# Nanobody variants against Immunity protein 51

Target, Immunity protein 51 from Actinokineospora iranica: MILNWPVLVFDFDLVPYVVHDQRYLVGIAESPETVDELVAVFDSEGNRFRVEFTGEIPGLIPEGGDAEELRGMVRQAVTRYPKEFTKVLQAAEIDTLPISDLVRLVCARIKV

Starting nanobody, numbered sequentially along its chain: EVQLVESGGGLVQAGGSLRLSCVASGIIFDDSVMAWYRQPPGNERDWVATIIRSSTIYADSVKGRFTVSRDNAKNTLYLQMNSLEPEDTATYYCWDLDSDIWGQGTLVTVSS

Co-folded model of the target and the binder:
Amino acid sequence: MILNWPVLVFDFDLVPYVVHDQRYLVGIAESPETVDELVAVFDSEGNRFRVEFTGEIPGLIPEGGDAEELRGMVRQAVTRYPKEFTKVLQAAEIDTLPISDLVRLVCARIKV
Amino acid sequence: EVQLVESGGGLVQAGGSLRLSCVASGIIFDDSVMAWYRQPPGNERDWVATIIRSSTIYADSVKGRFTVSRDNAKNTLYLQMNSLEPEDTATYYCWDLDSDIWGQGTLVTVSS
């Protein structure tokens, strides 16, 4: 499985982050405790990963699962943070875009 | 520098048609994610439609009446509006996802 940057990362509160390369990943995943707070990663083609230390640095490990889980996570994020997302993420977009396009849409609408 | 310029708005009778144009400069247009929004008088901006790659997604209120298309050679996004109703009265804006740039808008007034 080939990793396609950027990747969309969700923490345990479903706050999304856009991670553009390995250096940025190192910056947000500094320790095992920080990694435990990152609950999902989707690359730009919609493939799922998890963050895990492989030695001294964080890495993205391919993870099985249904890519459609992204839709649920995005819907929950909009519900939890409506002021941040209601103008820029529509239910019809979340429910009907191909997963890779949804990742790109969310990444573009998050200002990080 | 990204610029978007909408045109084609005007006064039209209910049941009529209009085609709006959004000419883009400064972007790679072929694979861009773009959207149409509208702002009814005295109200907030509402989503109308999104186009990404080969996908087009429409708000329920315009589905079947409005069609988004693009001409990559002219860097132009179109909104074909048919069967117009007075509630379609609004300033229409195009939006480019990657640059997060909006046009200045074009006013559509639908008379009963």

All structures and binding effects described here were computed, and none was measured.

## CDR2 and CDR3 against the target's helices

The first variant combined Arg53His and Ile57His in the binder's CDR2. Arg53 had formed a hydrogen bond to target Ser100 and a salt bridge with Asp101, while Ile57 lay against target Ala92, Thr96 and Leu97. Predicted binding was greatly reduced, and the starting design remained the incumbent. No reliable pose emerged, so lost charge pairing and lost hydrophobic packing were both possible causes.

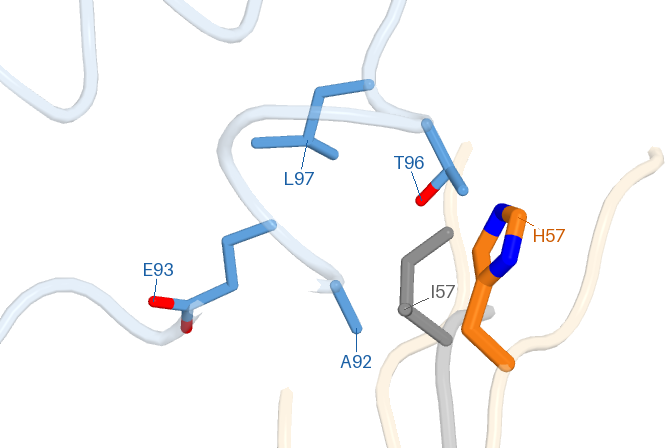
Ile57His beside target Ala92, Glu93, Thr96 and Leu97, with the old side chain gray, the new one orange and target residues blue. In every panel, a dashed line is a polar contact in that particular model; the description keeps to bonds found in a majority of the models.

Trp95Asp replaced a CDR3 tryptophan that had rested on target Arg109. Predicted affinity increased sharply, and this variant became the incumbent. Asp95 formed a salt bridge with target Lys87, and binder Trp102 gained packing on the same lysine. A small acid probably complemented this basic patch better than the bulky indole had.

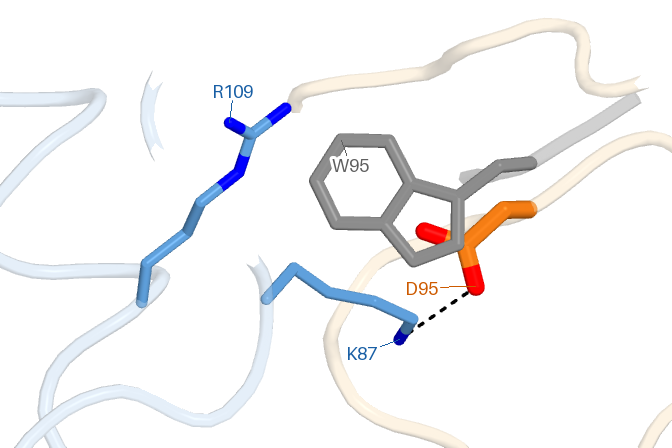
Trp95Asp with target Lys87 and Arg109.

Ser55Phe and Asp95Tyr put aromatic rings in place of a serine hydrogen-bonded to target Asp101 and the aspartate paired with target Lys87. The result was a far poorer predicted binder. It could not be placed confidently on the target; removing two polar interactions while adding bulk was a plausible cause.

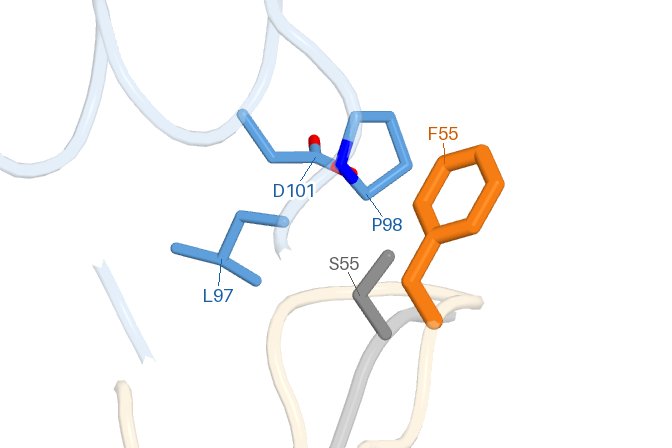
Ser55Phe near target Leu97, Pro98 and Asp101.

Next came Arg53Asn with Ile57Gly. In the incumbent, Arg53 bridged to target Glu45 and Asp101 and also contacted Ser100 and Arg104, while Ile57 covered target Ala92, Glu93 and Leu97. The pair was computed to be strongly unfavorable. There was no dependable pose to inspect, although asparagine cannot make salt bridges and glycine has no side chain to pack.

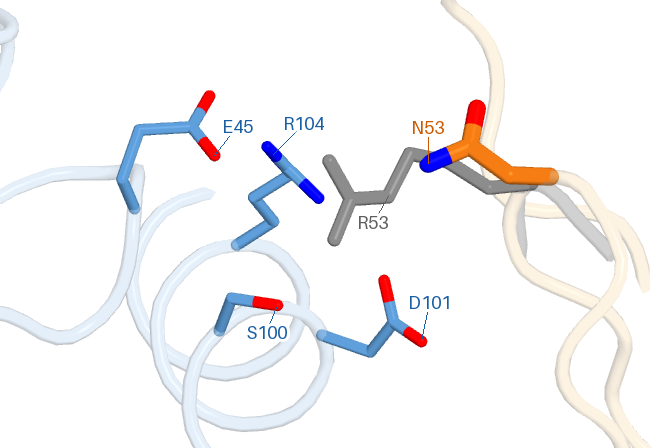
Arg53Asn among target Glu45, Ser100, Asp101 and Arg104.

Ile52Gly was paired with Leu97Phe. Binder Ile52 had nestled among target Leu97, Asp101, Arg104 and Leu105, and the binder's own Leu97, in CDR3, had touched target Arg109. Predicted affinity decreased. Gly52 only grazed target Asp101, Phe97 lay on target Arg104 and Ala108, and binder Arg53 lost its Asp101 salt bridge and Ser100 hydrogen bond. Emptying position 52 may have unsettled its neighbor.

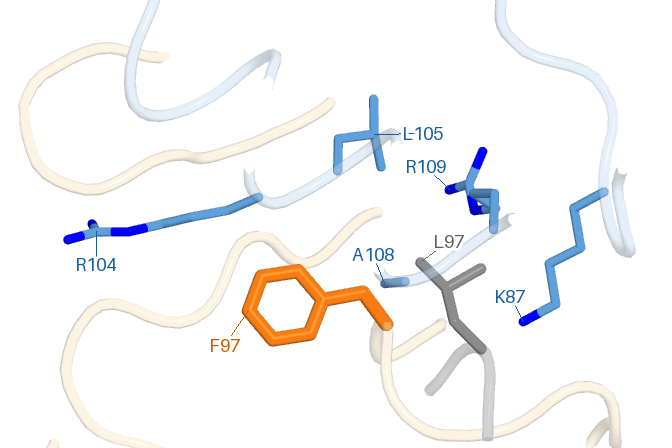
Binder Leu97Phe with target Arg104, Leu105, Ala108 and Arg109.

Ile57Phe and Leu97Asp altered the binder's packing against target Ala92, Glu93 and Leu97 at one site and Arg109 at the other. Predicted binding was much reduced. No convincing complex was modelled, leaving the cause open. The ring may have been too large, and offering the arginine an acid did not rescue the pair.

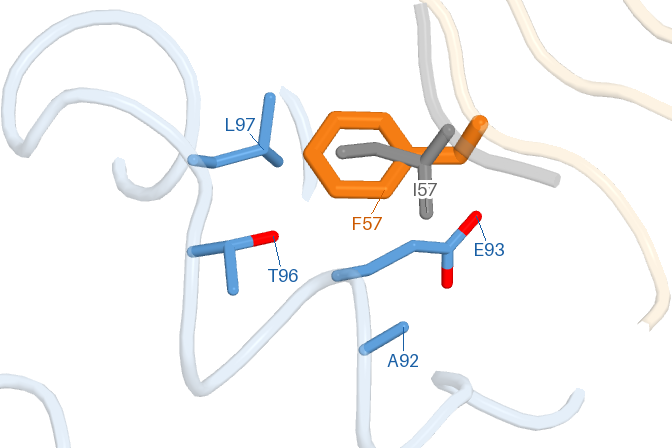
Ile57Phe facing target Ala92, Glu93, Thr96 and Leu97.

Binder Leu97Phe, at the contact with target Arg109, returned alongside Ile52Thr, which put a hydroxyl where isoleucine had reached target Leu97 and Leu105. This was a much poorer predicted binder. Thr52 hydrogen-bonded to target Asp101 but touched neither leucine, and Phe97 met target Leu105 and Ala108. Binder Arg53 again lost its bonds to target Ser100 and Asp101, which the new hydrogen bond apparently could not offset.

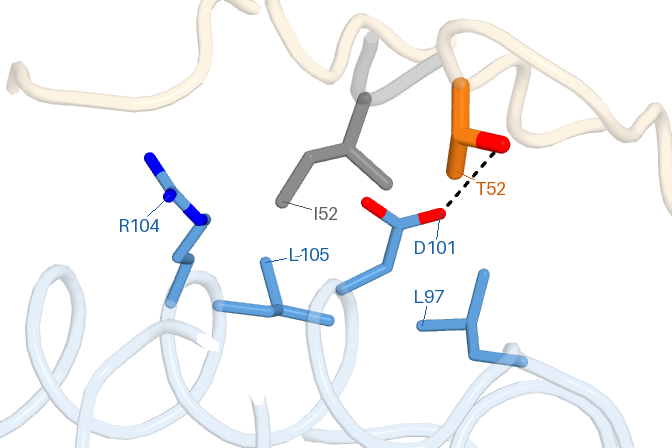
Ile52Thr among target Leu97, Asp101, Arg104 and Leu105.

Ile57Ala shortened the side chain on target Ala92, Glu93 and Leu97, while Asp95Trp reverted the partner of target Lys87. Together they were computed to be unfavorable. Ala57 no longer reached Ala92. Trp95 leaned on Lys87, which lost its contact with binder Trp102 but paired with binder Asp100. Either thinner packing or the missing acid could have been responsible.

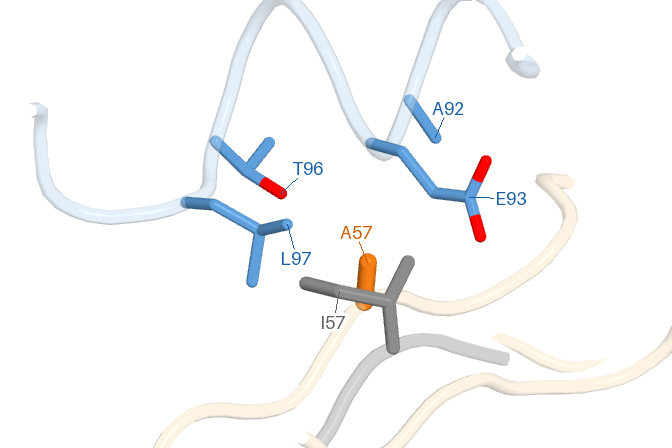
Ile57Ala beside target Ala92, Glu93, Thr96 and Leu97.

## Around target Glu93 and Asp101

Thr50Asp and Ile57Leu changed two CDR2 residues touching target Glu93, with Thr50 supplying a hydrogen bond and Ile57 also reaching target Ala92 and Leu97. Predicted binding was reduced. Asp50 brought a negative charge close to the glutamate, probably a repulsive arrangement, and the differently branched Leu57 missed Ala92.

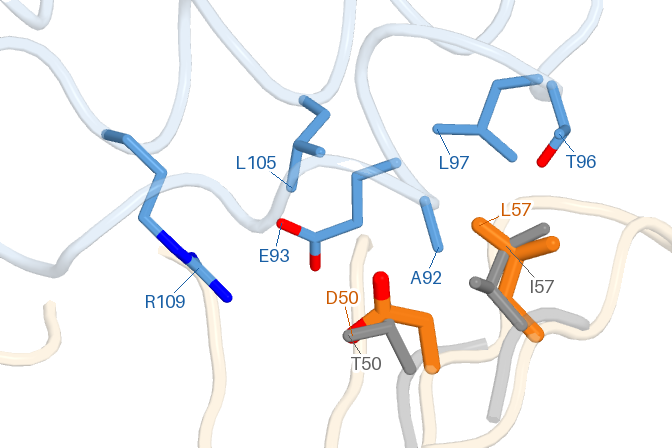
Thr50Asp and Ile57Leu with target Ala92, Glu93, Leu97 and Leu105.

Another variant joined Ile52Leu, amid target Leu97, Asp101, Arg104 and Leu105, to binder Leu97Glu, at the contact with target Arg109. Predicted affinity decreased steeply. Leu52 kept all those neighbors except Arg104, but binder Arg53 lost its bridge to Asp101. Glu97 hardly engaged target Lys87, Ala108 or Arg109, suggesting that packing had been surrendered without a salt bridge in return.

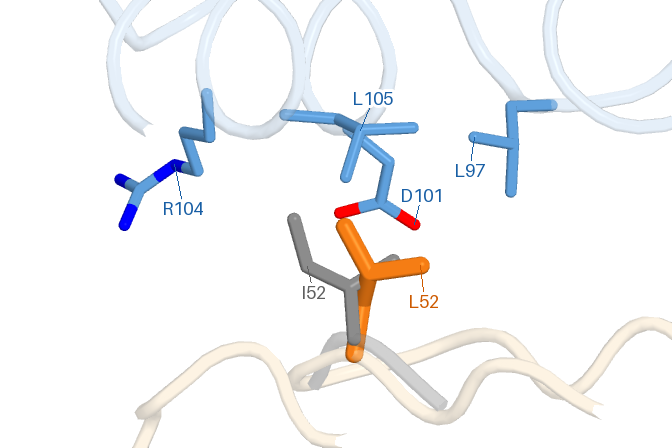
Ile52Leu against target Leu97, Asp101, Arg104 and Leu105.

Ser55Val, made alone, exchanged the CDR2 serine bonded to target Asp101 for a small hydrophobic residue. It was computed to be highly unfavorable. Val55 packed against target Leu97 and Pro98, but the hydrogen bond was gone, as was the contact of binder Val33 with target Leu105. A polar partner for Asp101 seemed more valuable here than extra packing.

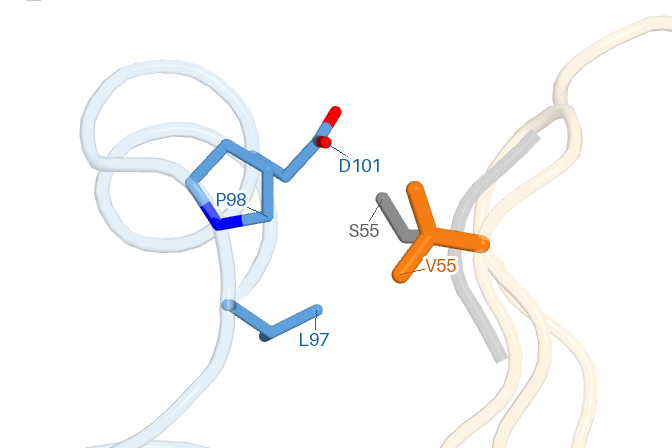
Ser55Val beside target Leu97, Pro98 and Asp101.

Ile52Val trimmed the residue among target Leu97, Asp101, Arg104 and Leu105, and Asp95Glu lengthened the acid paired with target Lys87. Predicted binding was improved, and both mutations were carried forward. Glu95 bridged to target Arg109 as well as Lys87, Val52 gave up only Leu105, and the backbone of binder Asp31 gained a hydrogen bond to Arg104. The longer acid may have helped, though its effect could not be separated from the valine's.

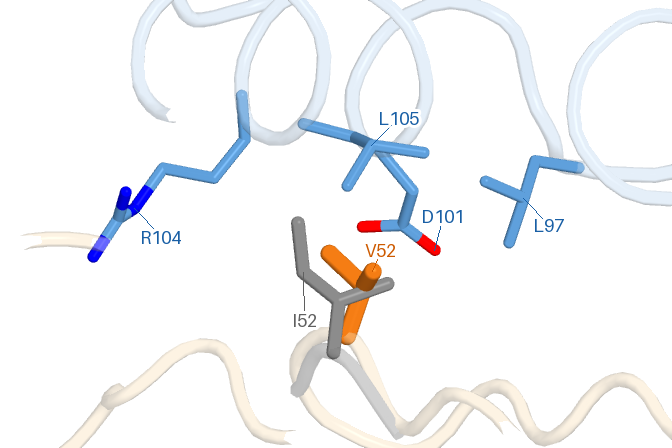
Ile52Val with target Leu97, Asp101, Arg104 and Leu105.

Ile57Val and Leu97Val each removed one carbon from the binder, the first against target Ala92, Glu93 and Leu97, the second against target Arg109. The variant was a better predicted binder and became the incumbent. Val57 retained the same partners, and Val97 added target Ala108. Compact branched side chains probably fitted these helical surfaces well, but neither mutation was tested alone.

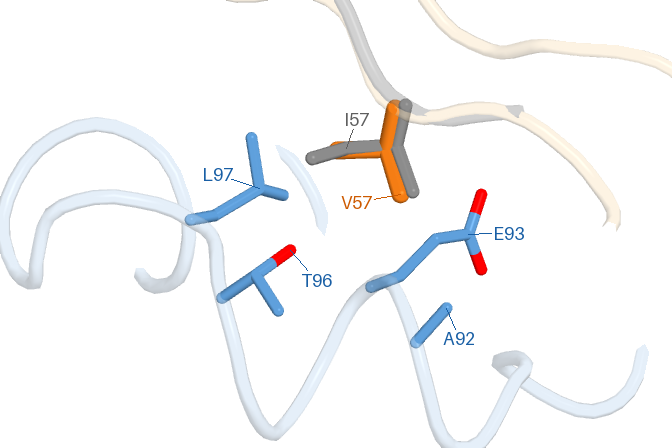
Ile57Val against target Ala92, Glu93, Thr96 and Leu97.

Val52His introduced an imidazole where valine had contacted target Leu97, Asp101 and Arg104. A large decrease in predicted affinity followed. The variant had no trustworthy pose; a larger, polar ring presumably fitted poorly where a small aliphatic group had sat.

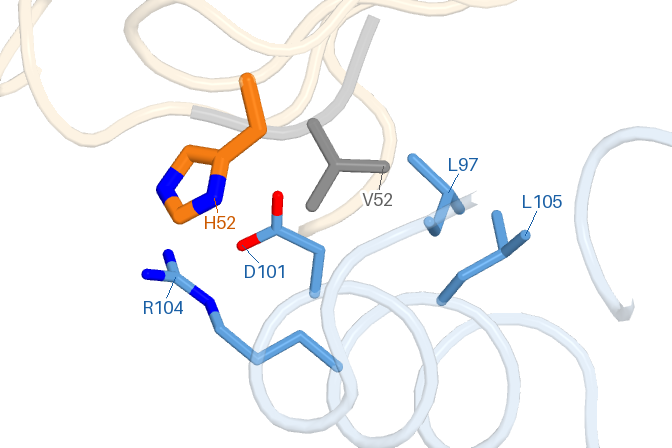
Val52His near target Leu97, Asp101, Arg104 and Leu105.

## The basic patch at target Lys87 and Arg109

Tyr58His changed a CDR2 residue that only brushed target Ala92, and Asp100Gly removed a CDR3 acid that, in the incumbent, touched target Thr86 and paired with Lys87. Predicted binding was reduced. His58 stayed peripheral, Gly100 made no lasting contact, and binder Trp102 came away from Lys87. The losses around that lysine were the likelier cause.

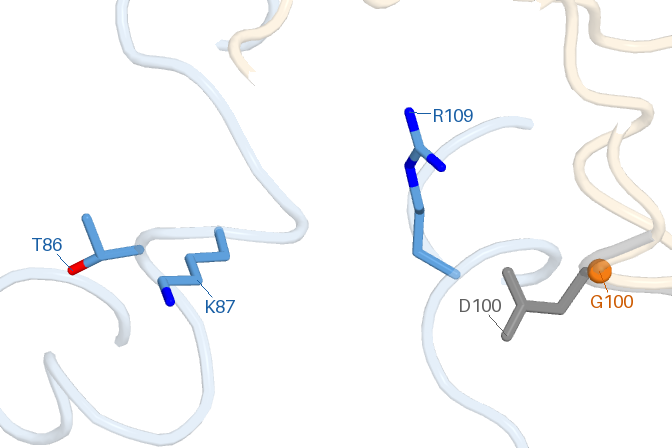
Asp100Gly with target Thr86, Lys87 and Arg109.

Val33Ile, in CDR1, accompanied Glu95Trp. In the incumbent, Val33 rested on target Arg104, and Glu95 bridged only to target Arg109. Predicted binding was essentially unchanged, and the incumbent stayed. Ile33 reached target Leu105 as well, Trp95 packed against target Lys87 and Arg109, and binder Trp47 gained a hydrogen bond to target Glu93. These contacts may have balanced the lost salt bridge, so an acid at 95 appeared dispensable in this setting.

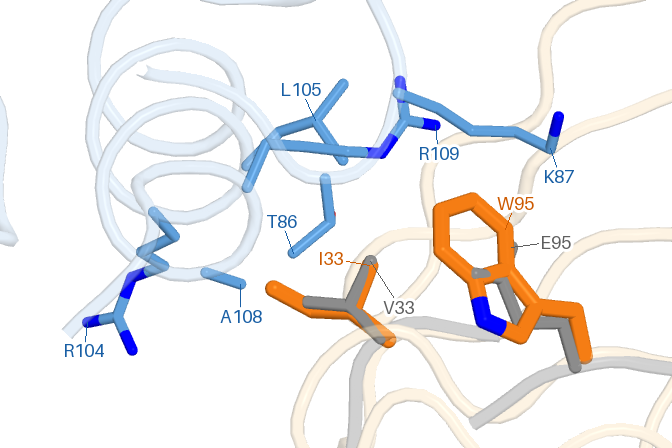
Val33Ile and Glu95Trp with target Lys87, Arg104, Leu105 and Arg109.

## CDR1 and the polar contacts of CDR2

Asp31Ala and Ser32Gly both lay by target Arg104, which Asp31 had held through a salt bridge and a backbone hydrogen bond, and Ser32 had scarcely touched. Predicted affinity stayed about level, and neither mutation was kept. Ala31 preserved the backbone bond, which needs no particular side chain. The lost bridge, and another between binder Asp100 and target Lys87, apparently mattered little here.

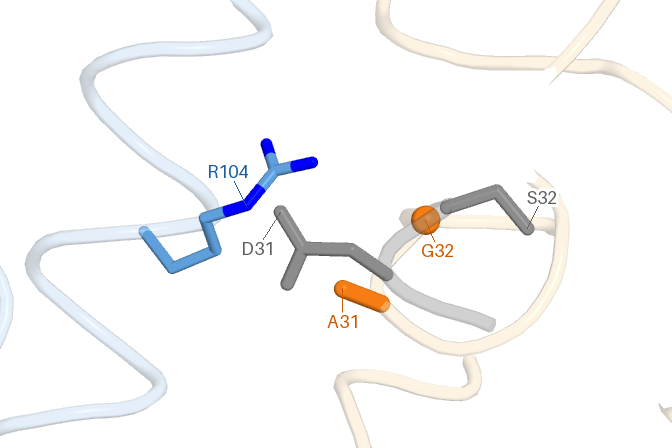
Asp31Ala and Ser32Gly beside target Arg104.

Val33Thr and Ser55Asn changed the residues packed against target Arg104 and bonded to target Asp101, respectively. The pair was computed to be roughly neutral and was not adopted. Thr33 only skimmed target Leu105, while Asn55 maintained the Asp101 hydrogen bond and touched target Pro98. Set beside Ser55Val, this suggested that position 55 needed a hydrogen-bond donor.

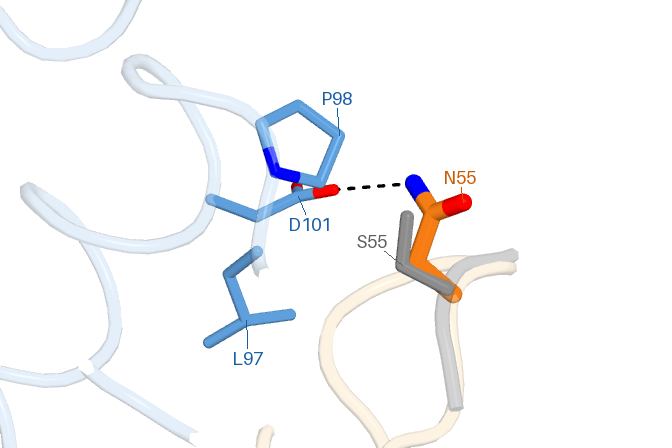
Ser55Asn near target Leu97, Pro98 and Asp101.

Ser32Trp enlarged a residue on the fringe of target Arg104, and Thr50Ser removed a methyl from the hydrogen-bond partner of target Glu93. Predicted binding was about the same, leaving the incumbent in place. Trp32 found no steady partner, and Ser50 kept the hydrogen bond without the packing. The hydroxyl was probably the useful feature at position 50.

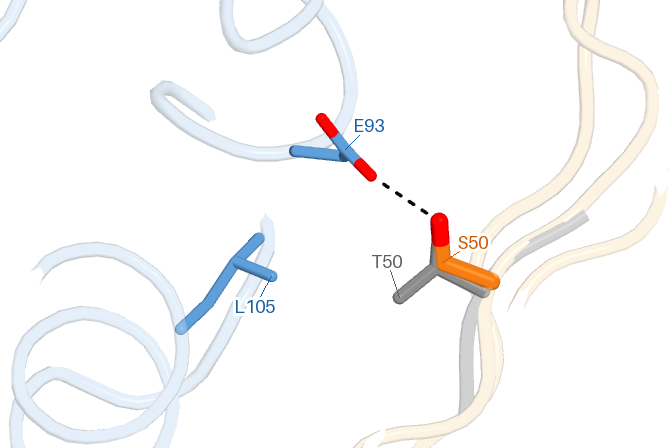
Thr50Ser with target Glu93 and Leu105.

## The whole interface

The best design overall carried Ile52Val, Ile57Val, Trp95Glu and Leu97Val. It was a far better predicted binder than the starting nanobody, with a confidently modelled interface.

Its sequence: EVQLVESGGGLVQAGGSLRLSCVASGIIFDDSVMAWYRQPPGNERDWVATIVRSSTVYADSVKGRFTVSRDNAKNTLYLQMNSLEPEDTATYYCEDVDSDIWGQGTLVTVSS

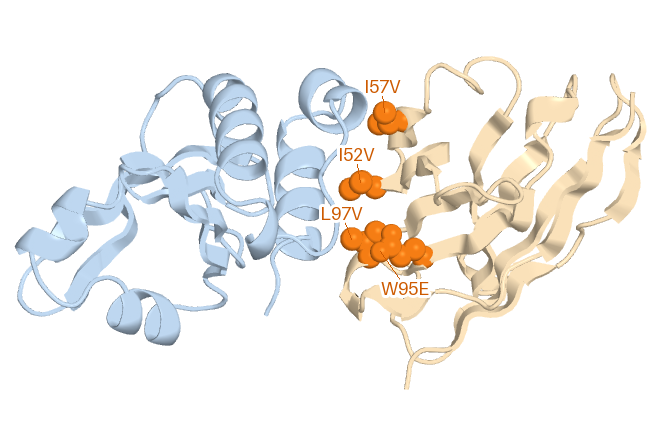
The final complex, with the target pale blue, the binder pale orange and side chains that differ from the start as orange spheres.

The predictions favored compact aliphatic side chains on the target's helices: binder Val52 against target Leu97, Asp101 and Arg104, binder Val57 against target Ala92, Glu93 and Leu97, and binder Val97 against target Ala108 and Arg109. They also favored polar partners for the target's acids, with binder Arg53 and a donor at 55 meeting Asp101, and a hydroxyl at 50 meeting Glu93.

At target Lys87 and Arg109, the favored arrangement had acids at binder positions 95 and 100 with Trp102 alongside, although tryptophan at 95 was tolerated together with Ile33. Binder positions 31 to 33 accepted the changes tried.

The predictions argued against a hydrophobic residue at binder position 55 or histidine at 52, each tested alone. With less certainty, because the mutations came in pairs, they also disfavored replacing Arg53, putting an acid at 50 or 97, using glycine at 52, 57 or 100, and placing a ring at 57 or 97. Shape seemed to matter as well as hydrophobicity, since variants with leucine at 52 or 57 were poorer predicted binders.